Nanobody mutations against a bacterial 4,5-dioxygenase

The target is a bacterial 4,5-dioxygenase, with this sequence: MTVVFHNIAVIRGYRAHVCFDPSTRATALAVRQALTGCFAVQVGVFHDGPGGPHSSGSFQLGFTPGQFDHVVPWLMLNRQGLDVLVHPLTGDEAGDHVHRAMWLGTPQPLDIDFLRSLPAAAAARSESQPALLTQDSCND

The starting binder is a nanobody, numbered sequentially along its chain: QVQLVESGGGLVQPGRSLRLSCAASGYDLEFADVAWYRQAPGKQRELVASIFTFLDDNYADSVKGRFTISRDNGKNTVYLQMNSLKPEDTAVYYCNVREWNYWGQGTQVTVSS

Predicted complex (target, then binder):
Amino acid sequence: MTVVFHNIAVIRGYRAHVCFDPSTRATALAVRQALTGCFAVQVGVFHDGPGGPHSSGSFQLGFTPGQFDHVVPWLMLNRQGLDVLVHPLTGDEAGDHVHRAMWLGTPQPLDIDFLRSLPAAAAARSESQPALLTQDSCND
Amino acid sequence: QVQLVESGGGLVQPGRSLRLSCAASGYDLEFADVAWYRQAPGKQRELVASIFTFLDDNYADSVKGRFTISRDNGKNTVYLQMNSLKPEDTAVYYCNVREWNYWGQGTQVTVSS
């Protein structure tokens, strides 16, 4: 078995999904407002209940690799007990949420069938290319 | 309530152009991952073009150089400019917002003489 390492430069962006329920909705709004005041992040739609792969309310934000080491620590300190899913954007939505994700707090159930049902999209950089097996660089 | 409405389809002769529009209400497309798909009768839906946040725009090989995807955030709209249309481009074209798998109802494009 040959171990393959991917170059992290293929990650051009990240998403965080901040989860909440009706009792924490006001907290989620406060966290969202504070994030937009601190960082130039992309802020997605605020969903009051289950939607997409999420079993609860959530809002999402997008940020660059250059912002990762500020946004993620801010969430570690300031998520106010909300559970947060953080994952890269590689074009493989299911893999990004399951295999390449981290949770701040308690992992929440995800609708994996929803993620697998997403239509084929732009290919992410893939570990399947044989030529890339001869150069598994860490950073470029 | 999120709605996606495709428009701009029609019947055109080979070699002509059309511009499809995907207008959103209830959802901000500015940072959304948006793609155009098409489905010919009896075939599976296939990716045509995508404009994803943080990724390069992508195109199916069969449309590269002929089609261009773009967005106009002021109108909350994503476009598909289709040049040099061929009969094999005949399909219903659908707009998709990937994050939540939102779909429009589609717009028919028919290319025939």

All structures and binding outcomes here are computed predictions, not experimental measurements.

Trial 1 combines F31L+F54L+R98Y, and predicted binding worsens sharply. In the parent, F31 in CDR1 rests against target Q42, and F54 in CDR2 sits among target R12, G13, Q42, G62, F63 and L89. R98 in CDR3 forms a salt bridge with target E93 and a hydrogen bond to the backbone of P119. Removing two rings and a charge leaves no reliable pose, and the loss cannot be assigned to any one mutation.

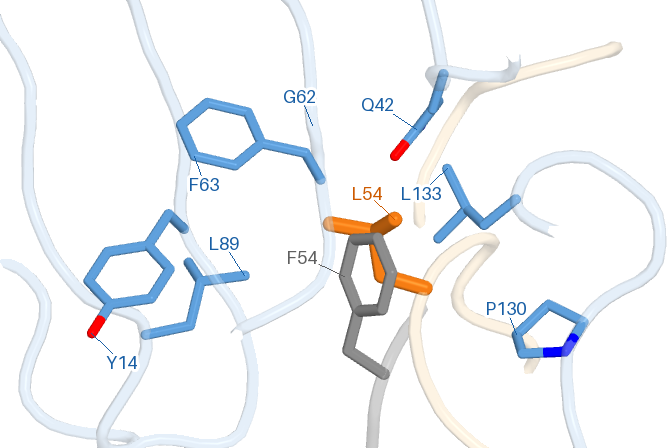
F54L near target Q42, G62, F63 and L89, with the old side chain in gray, the new one in orange and target residues in blue. The close-ups each come from a single predicted structure, whose polar contacts are dashed; the text counts only contacts that most of the models share.

In trial 2, the Y27F+D33H+N101R variant is predicted to be a much weaker binder than the parent. Y27 in CDR1 originally touches target V45, D33 pairs with target R15, and N101 in CDR3 lies against target F114 and L118. Histidine gives up the negative charge facing R15, and arginine brings a positive one to a hydrophobic patch. Either could hurt, but the modelled placement is too uncertain to tell.

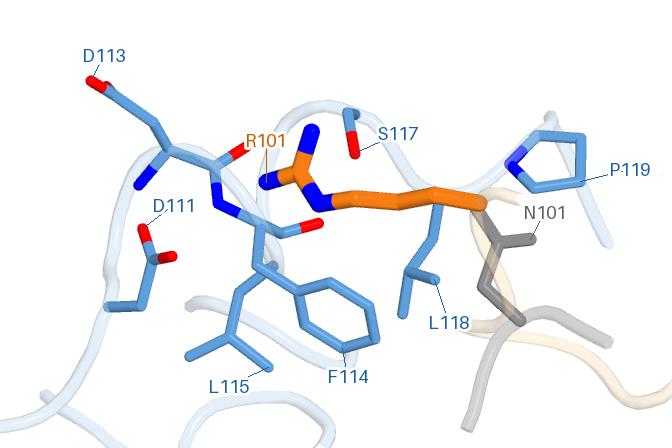
N101R overlaid on the parent's pose, near target F114, L115, L118 and P119.

With N58S in trial 3, predicted affinity increases. This CDR2 asparagine only grazes target A122 and A123, and serine makes no lasting contact, so the effect is probably indirect. Elsewhere, binder L55 gains contact with target T90, and binder Y102 takes over from W100 in hydrogen bonding to target H47. N58S is carried forward.

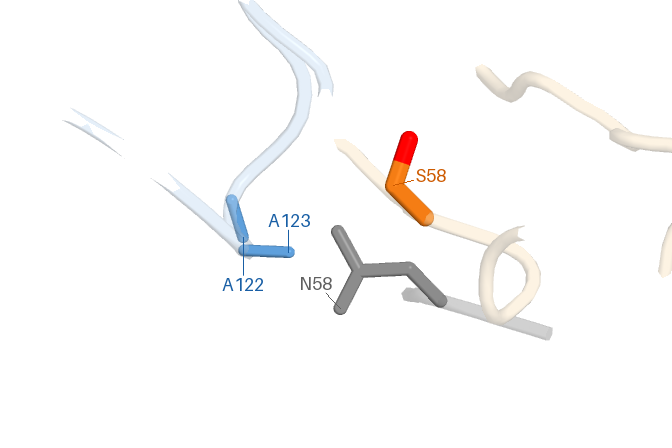
N58S beside target A122 and A123.

Trial 4 tests L55S, and the predicted verdict on binding is much worse. The parent's CDR2 leucine leans on T90 in a target loop, whereas the serine variant finds no dependable pose. A small polar side chain may be a poor substitute for the hydrophobic surface that leucine offers this loop.

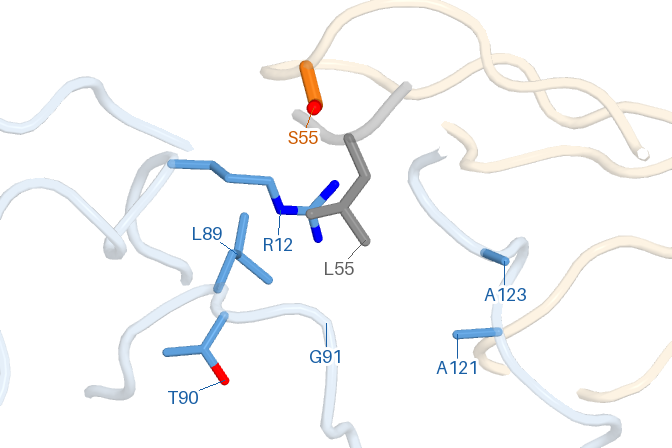
L55S near target R12, L89, T90 and G91.

The L55Y variant of trial 5 is predicted to bind about as well as the parent. Tyrosine extends beyond target T90 to R12, L89, G91 and A121, and hydrogen bonds to the backbone of T90 and G91. However, binder D56 loses its salt bridge and F54 its backbone hydrogen bond to target R12. The gains and losses appear to cancel, and the parent keeps L55.

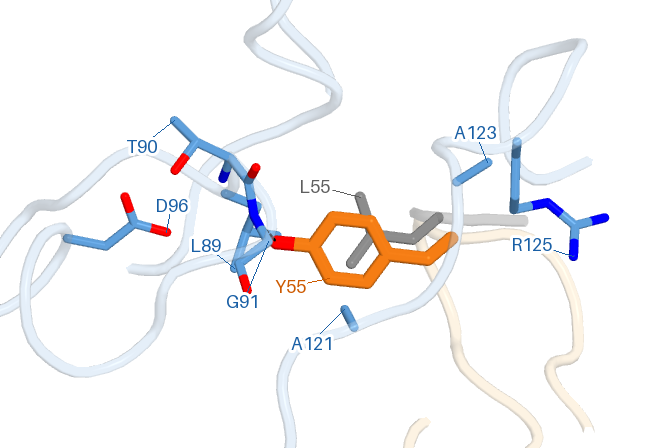
L55Y near target L89, T90, G91 and A121.

As a result of G26R+F31Y+L55V in trial 6, predicted affinity falls steeply. In the parent, G26 in CDR1 skims target V45, F31 meets Q42 and L55 meets T90. The mutations add bulk and polarity to CDR1 while shortening the side chain at 55. No credible complex emerges, so their separate effects are unknown.

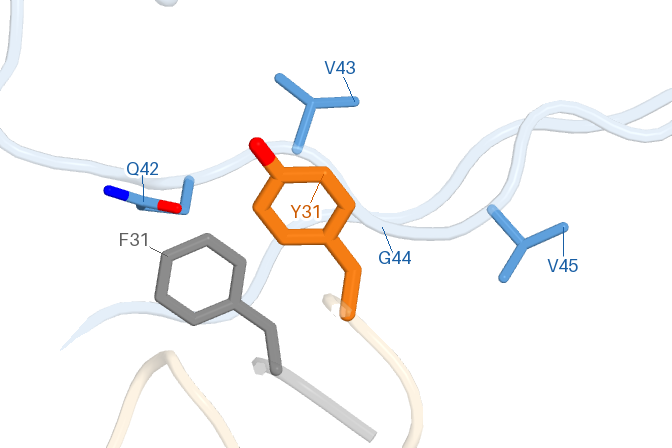
F31Y near target Q42, V43, G44 and V45.

Trial 7 makes L55G+D56E+W100Y, and predicted binding worsens. The CDR2 contact with target T90 and the salt bridge to target R12 both disappear, leaving G55 and E56 just brushing target R125. In CDR3, Y100 keeps tryptophan's contacts with target H47 and G51 but trades H54 for G52. The CDR2 losses are a plausible cause. A pose survives even with glycine at 55, so lost bulk alone does not explain the result with serine.

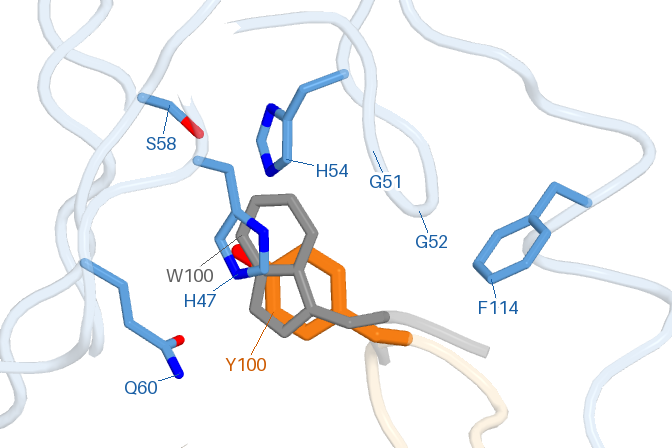
W100Y among target H47, G51, G52 and H54.

In trial 8, the L55F+E99D+W100Y variant is a roughly equivalent binder by prediction. Like tyrosine before it, F55 spreads over target R12 and L89 through G91, while binder D56 loses its salt bridge. D99 in CDR3 retains the pairing with target R15 and adds a hydrogen bond to Q60. Y100 hydrogen bonds to target S58 and, backbone to backbone, to G52. The added contacts bring no net benefit, and the parent stays.

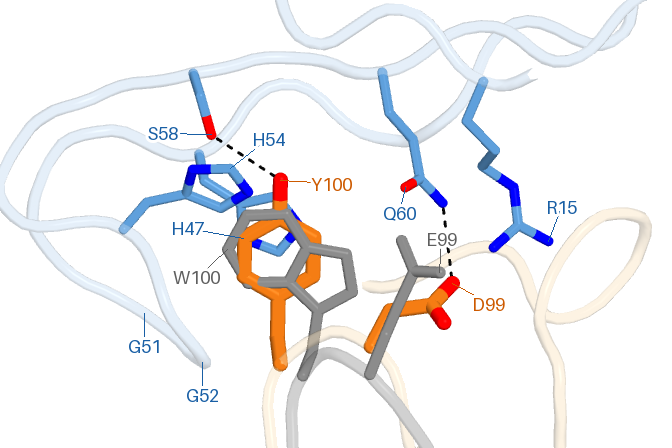
W100Y and E99D near target R15, H47, G52, S58 and Q60.

With Y27E+W100Y+Y102F in trial 9, predicted affinity rises. All three positions meet target H47. E27 replaces tyrosine's contacts with V45 and H47 by a hydrogen bond to H47, while F102 in CDR3 stays against that histidine without the hydrogen bond Y102 made. Y100 reaches target Q60 and again bonds to S58 and G52. Binder E99 also leaves target R15 for H17. The credit cannot be divided here, and all three mutations enter the parent.

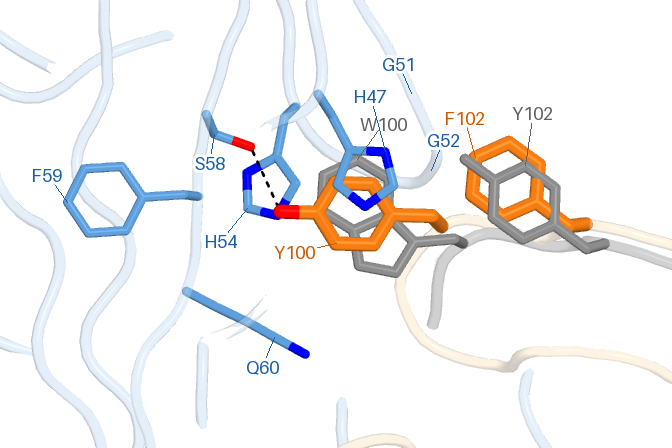
W100Y and Y102F near target H47, G51, H54, S58 and Q60.

Trial 10 introduces F31K+E99S+Y100N, and the predicted verdict is far worse binding. In the parent, F31 covers target Q42, E99 hydrogen bonds to target H54 and H97, and Y100 lies among target H47, G51, H54 and Q60. The variant cannot be placed with confidence. Its shorter CDR3 side chains probably fail to reach these partners, though the lysine in CDR1 may also contribute.

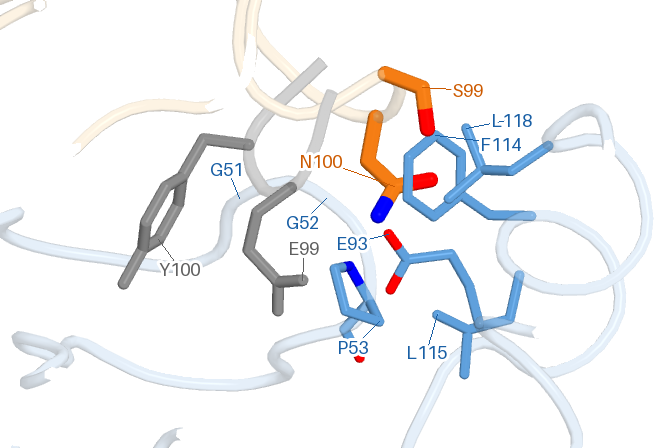
E99S and Y100N overlaid on the parent's pose, near target G51, G52, P53 and E93.

The F54H+D56Y+Y100Q variant of trial 11 is expected to bind far more weakly than the parent. It puts a polar ring where F54 meets target F63 and L89, removes the charge that pairs with target R12, and takes away the ring and hydroxyl that Y100 presents to target H47 and S58. No trustworthy pose remains, and any of these changes could be responsible.

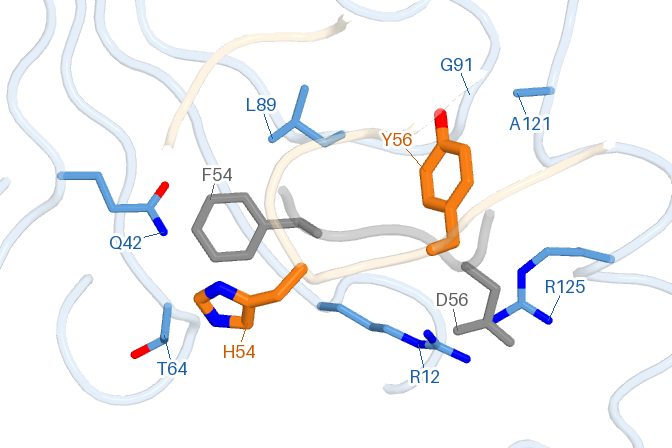
F54H and D56Y overlaid on the parent's pose, near target R12, Q42, T64 and L89.

As a result of G26S in trial 12, predicted affinity decreases. Glycine has only marginal contact with target V45 and H47, and serine has no steady partner. The neighboring binder E27 loses its hydrogen bond to H47, and binder T53 loses one to target R15. Glycine's backbone freedom may help CDR1 position residue 27, so it could matter despite touching so little.

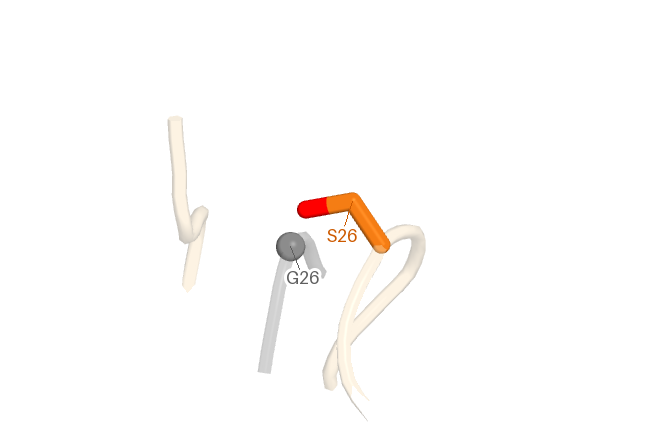
G26S, with no target residue close enough to be drawn.

Trial 13 combines E27Y+T53V+E99Y, and predicted binding improves. Y27 returns to lying against target V45 and H47, and V53 in CDR2 gives up threonine's hydrogen bond to target R15. Y99 preserves glutamate's hydrogen bonds to target H54 and H97, widens its contacts to include Q60 and L115, and removes a negative charge close to target E93. That makes E99Y the likeliest contributor, although it is not tested alone. All three are kept, even though binder R98 loses its salt bridge to E93.

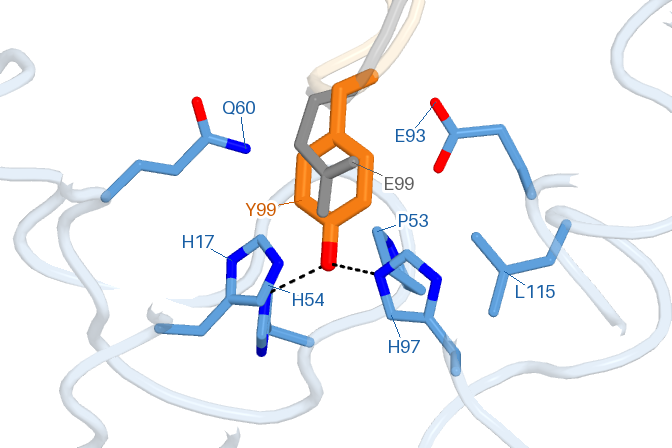
E99Y among target H17, P53, H54, Q60, E93 and H97.

In trial 14, the Y99E+Y100W+F102Y variant, which restores the starting CDR3, is predicted to be a much weaker binder. E99 forms a salt bridge with target R15 and hydrogen bonds to H17, H54 and H97, but covers less surface and again sits near the like-charged E93. W100 lacks tyrosine's contacts with target S58 and Q60, while Y102 regains its hydrogen bond to H47. The extra polar contacts apparently cannot make up for the fit of the paired tyrosines.

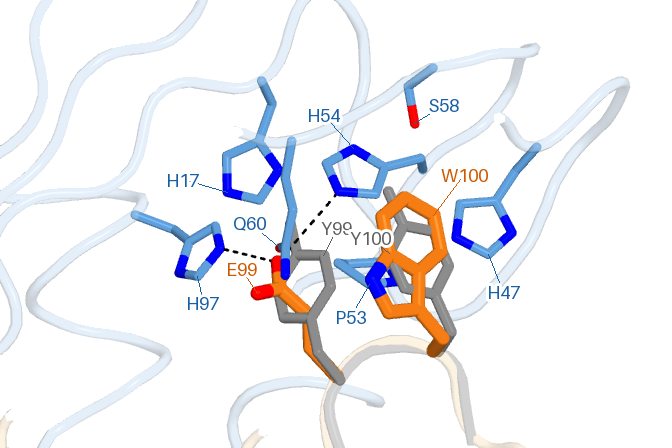
Y99E and Y100W near target H17, H47, H54, S58, Q60 and H97.

With F31N+F52I+D56F in trial 15, predicted affinity drops. N31 still meets target Q42, with a hydrogen bond to the backbone of V43 replacing the one to R15. I52 in CDR2 touches target A121 as phenylalanine did. F56 cannot form the salt bridge to target R12, and binder L55 shifts from T90 to L89. That bridge is also lost in trials 5 and 8 at no net cost, so it may be only part of the explanation.

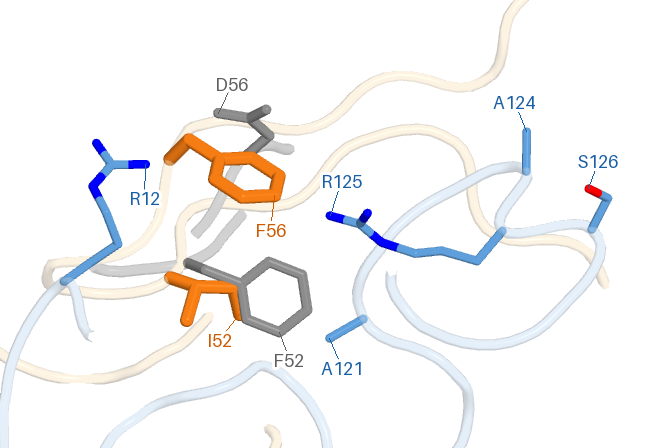
D56F and F52I near target R12, A121 and R125.

Trial 16 tests Y27E alone, and the predicted verdict is better binding. Glutamate exchanges the ring's contacts with target V45 and H47 for a hydrogen bond to H47, suggesting that this histidine is better served here by an acceptor. The result also implies that the gain in trial 13 comes from T53V, E99Y or both. E27 goes into the parent.

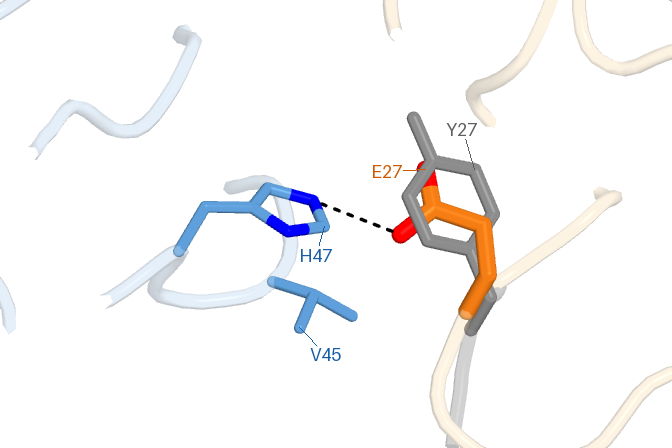
Y27E beside target V45 and H47.

The Y99F variant of trial 17 is predicted to bind far more weakly than the parent. Phenylalanine touches the same target residues, H17, P53, H54, Q60 and H97, but makes no hydrogen bonds to H54 or H97. Only the hydroxyl differs, so those bonds appear central to tyrosine's value here. The parent keeps Y99.

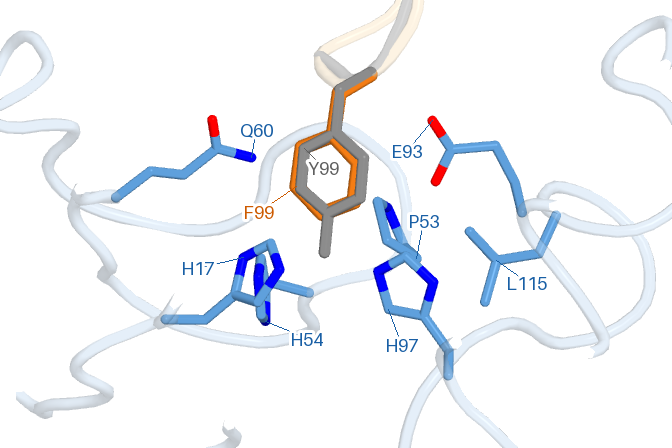
Y99F among target H17, P53, H54, Q60 and H97.

The best design comes from trial 16 and carries Y27E+T53V+N58S+E99Y+W100Y+Y102F. It has a confidently modelled interface and is predicted to bind far better than the start. Its sequence is: QVQLVESGGGLVQPGRSLRLSCAASGEDLEFADVAWYRQAPGKQRELVASIFVFLDDSYADSVKGRFTISRDNGKNTVYLQMNSLKPEDTAVYYCNVRYYNFWGQGTQVTVSS

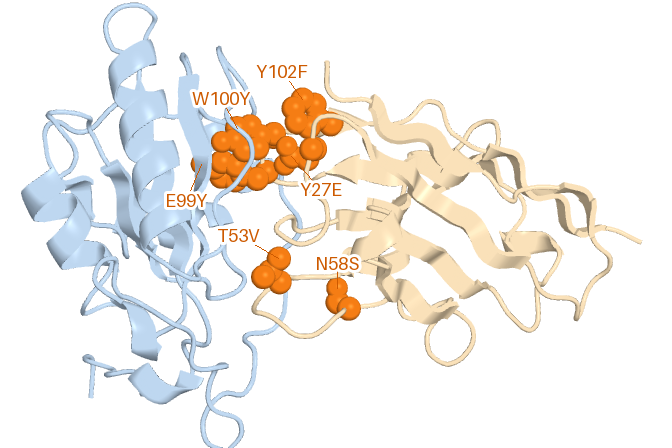
The final complex, with the target in pale blue, the binder in pale orange and side chains that differ from the start as orange spheres.

Against this target, the predictions favor a CDR3 that brings both rings and hydroxyls to a histidine-rich surface. Binder position 99 has the clearest preference, a tyrosine that hydrogen bonds to target H54 and H97 without placing a negative charge near E93. Tyrosine at 100 reaches target S58 and Q60, and F102 lies against H47, though these two are supported only in combination. In CDR1, the predictions favor glutamate at 27 to bond with target H47, with glycine beside it at 26.

In CDR2, the favored design has serine at 58 and a large hydrophobic side chain at 55 against target T90, where leucine is enough. It retains F54 against target F63 and L89, F31 against Q42, and the acidic D33 and D56 opposite R15 and R12. Binder R98 and N101 hold on to target P119 and F114. These retained residues are only ever changed alongside others, so their individual importance is less certain. The predictions argue against serine at 26 or 55, against removing the hydroxyl at 99, and against stripping several aromatic or charged contacts at once.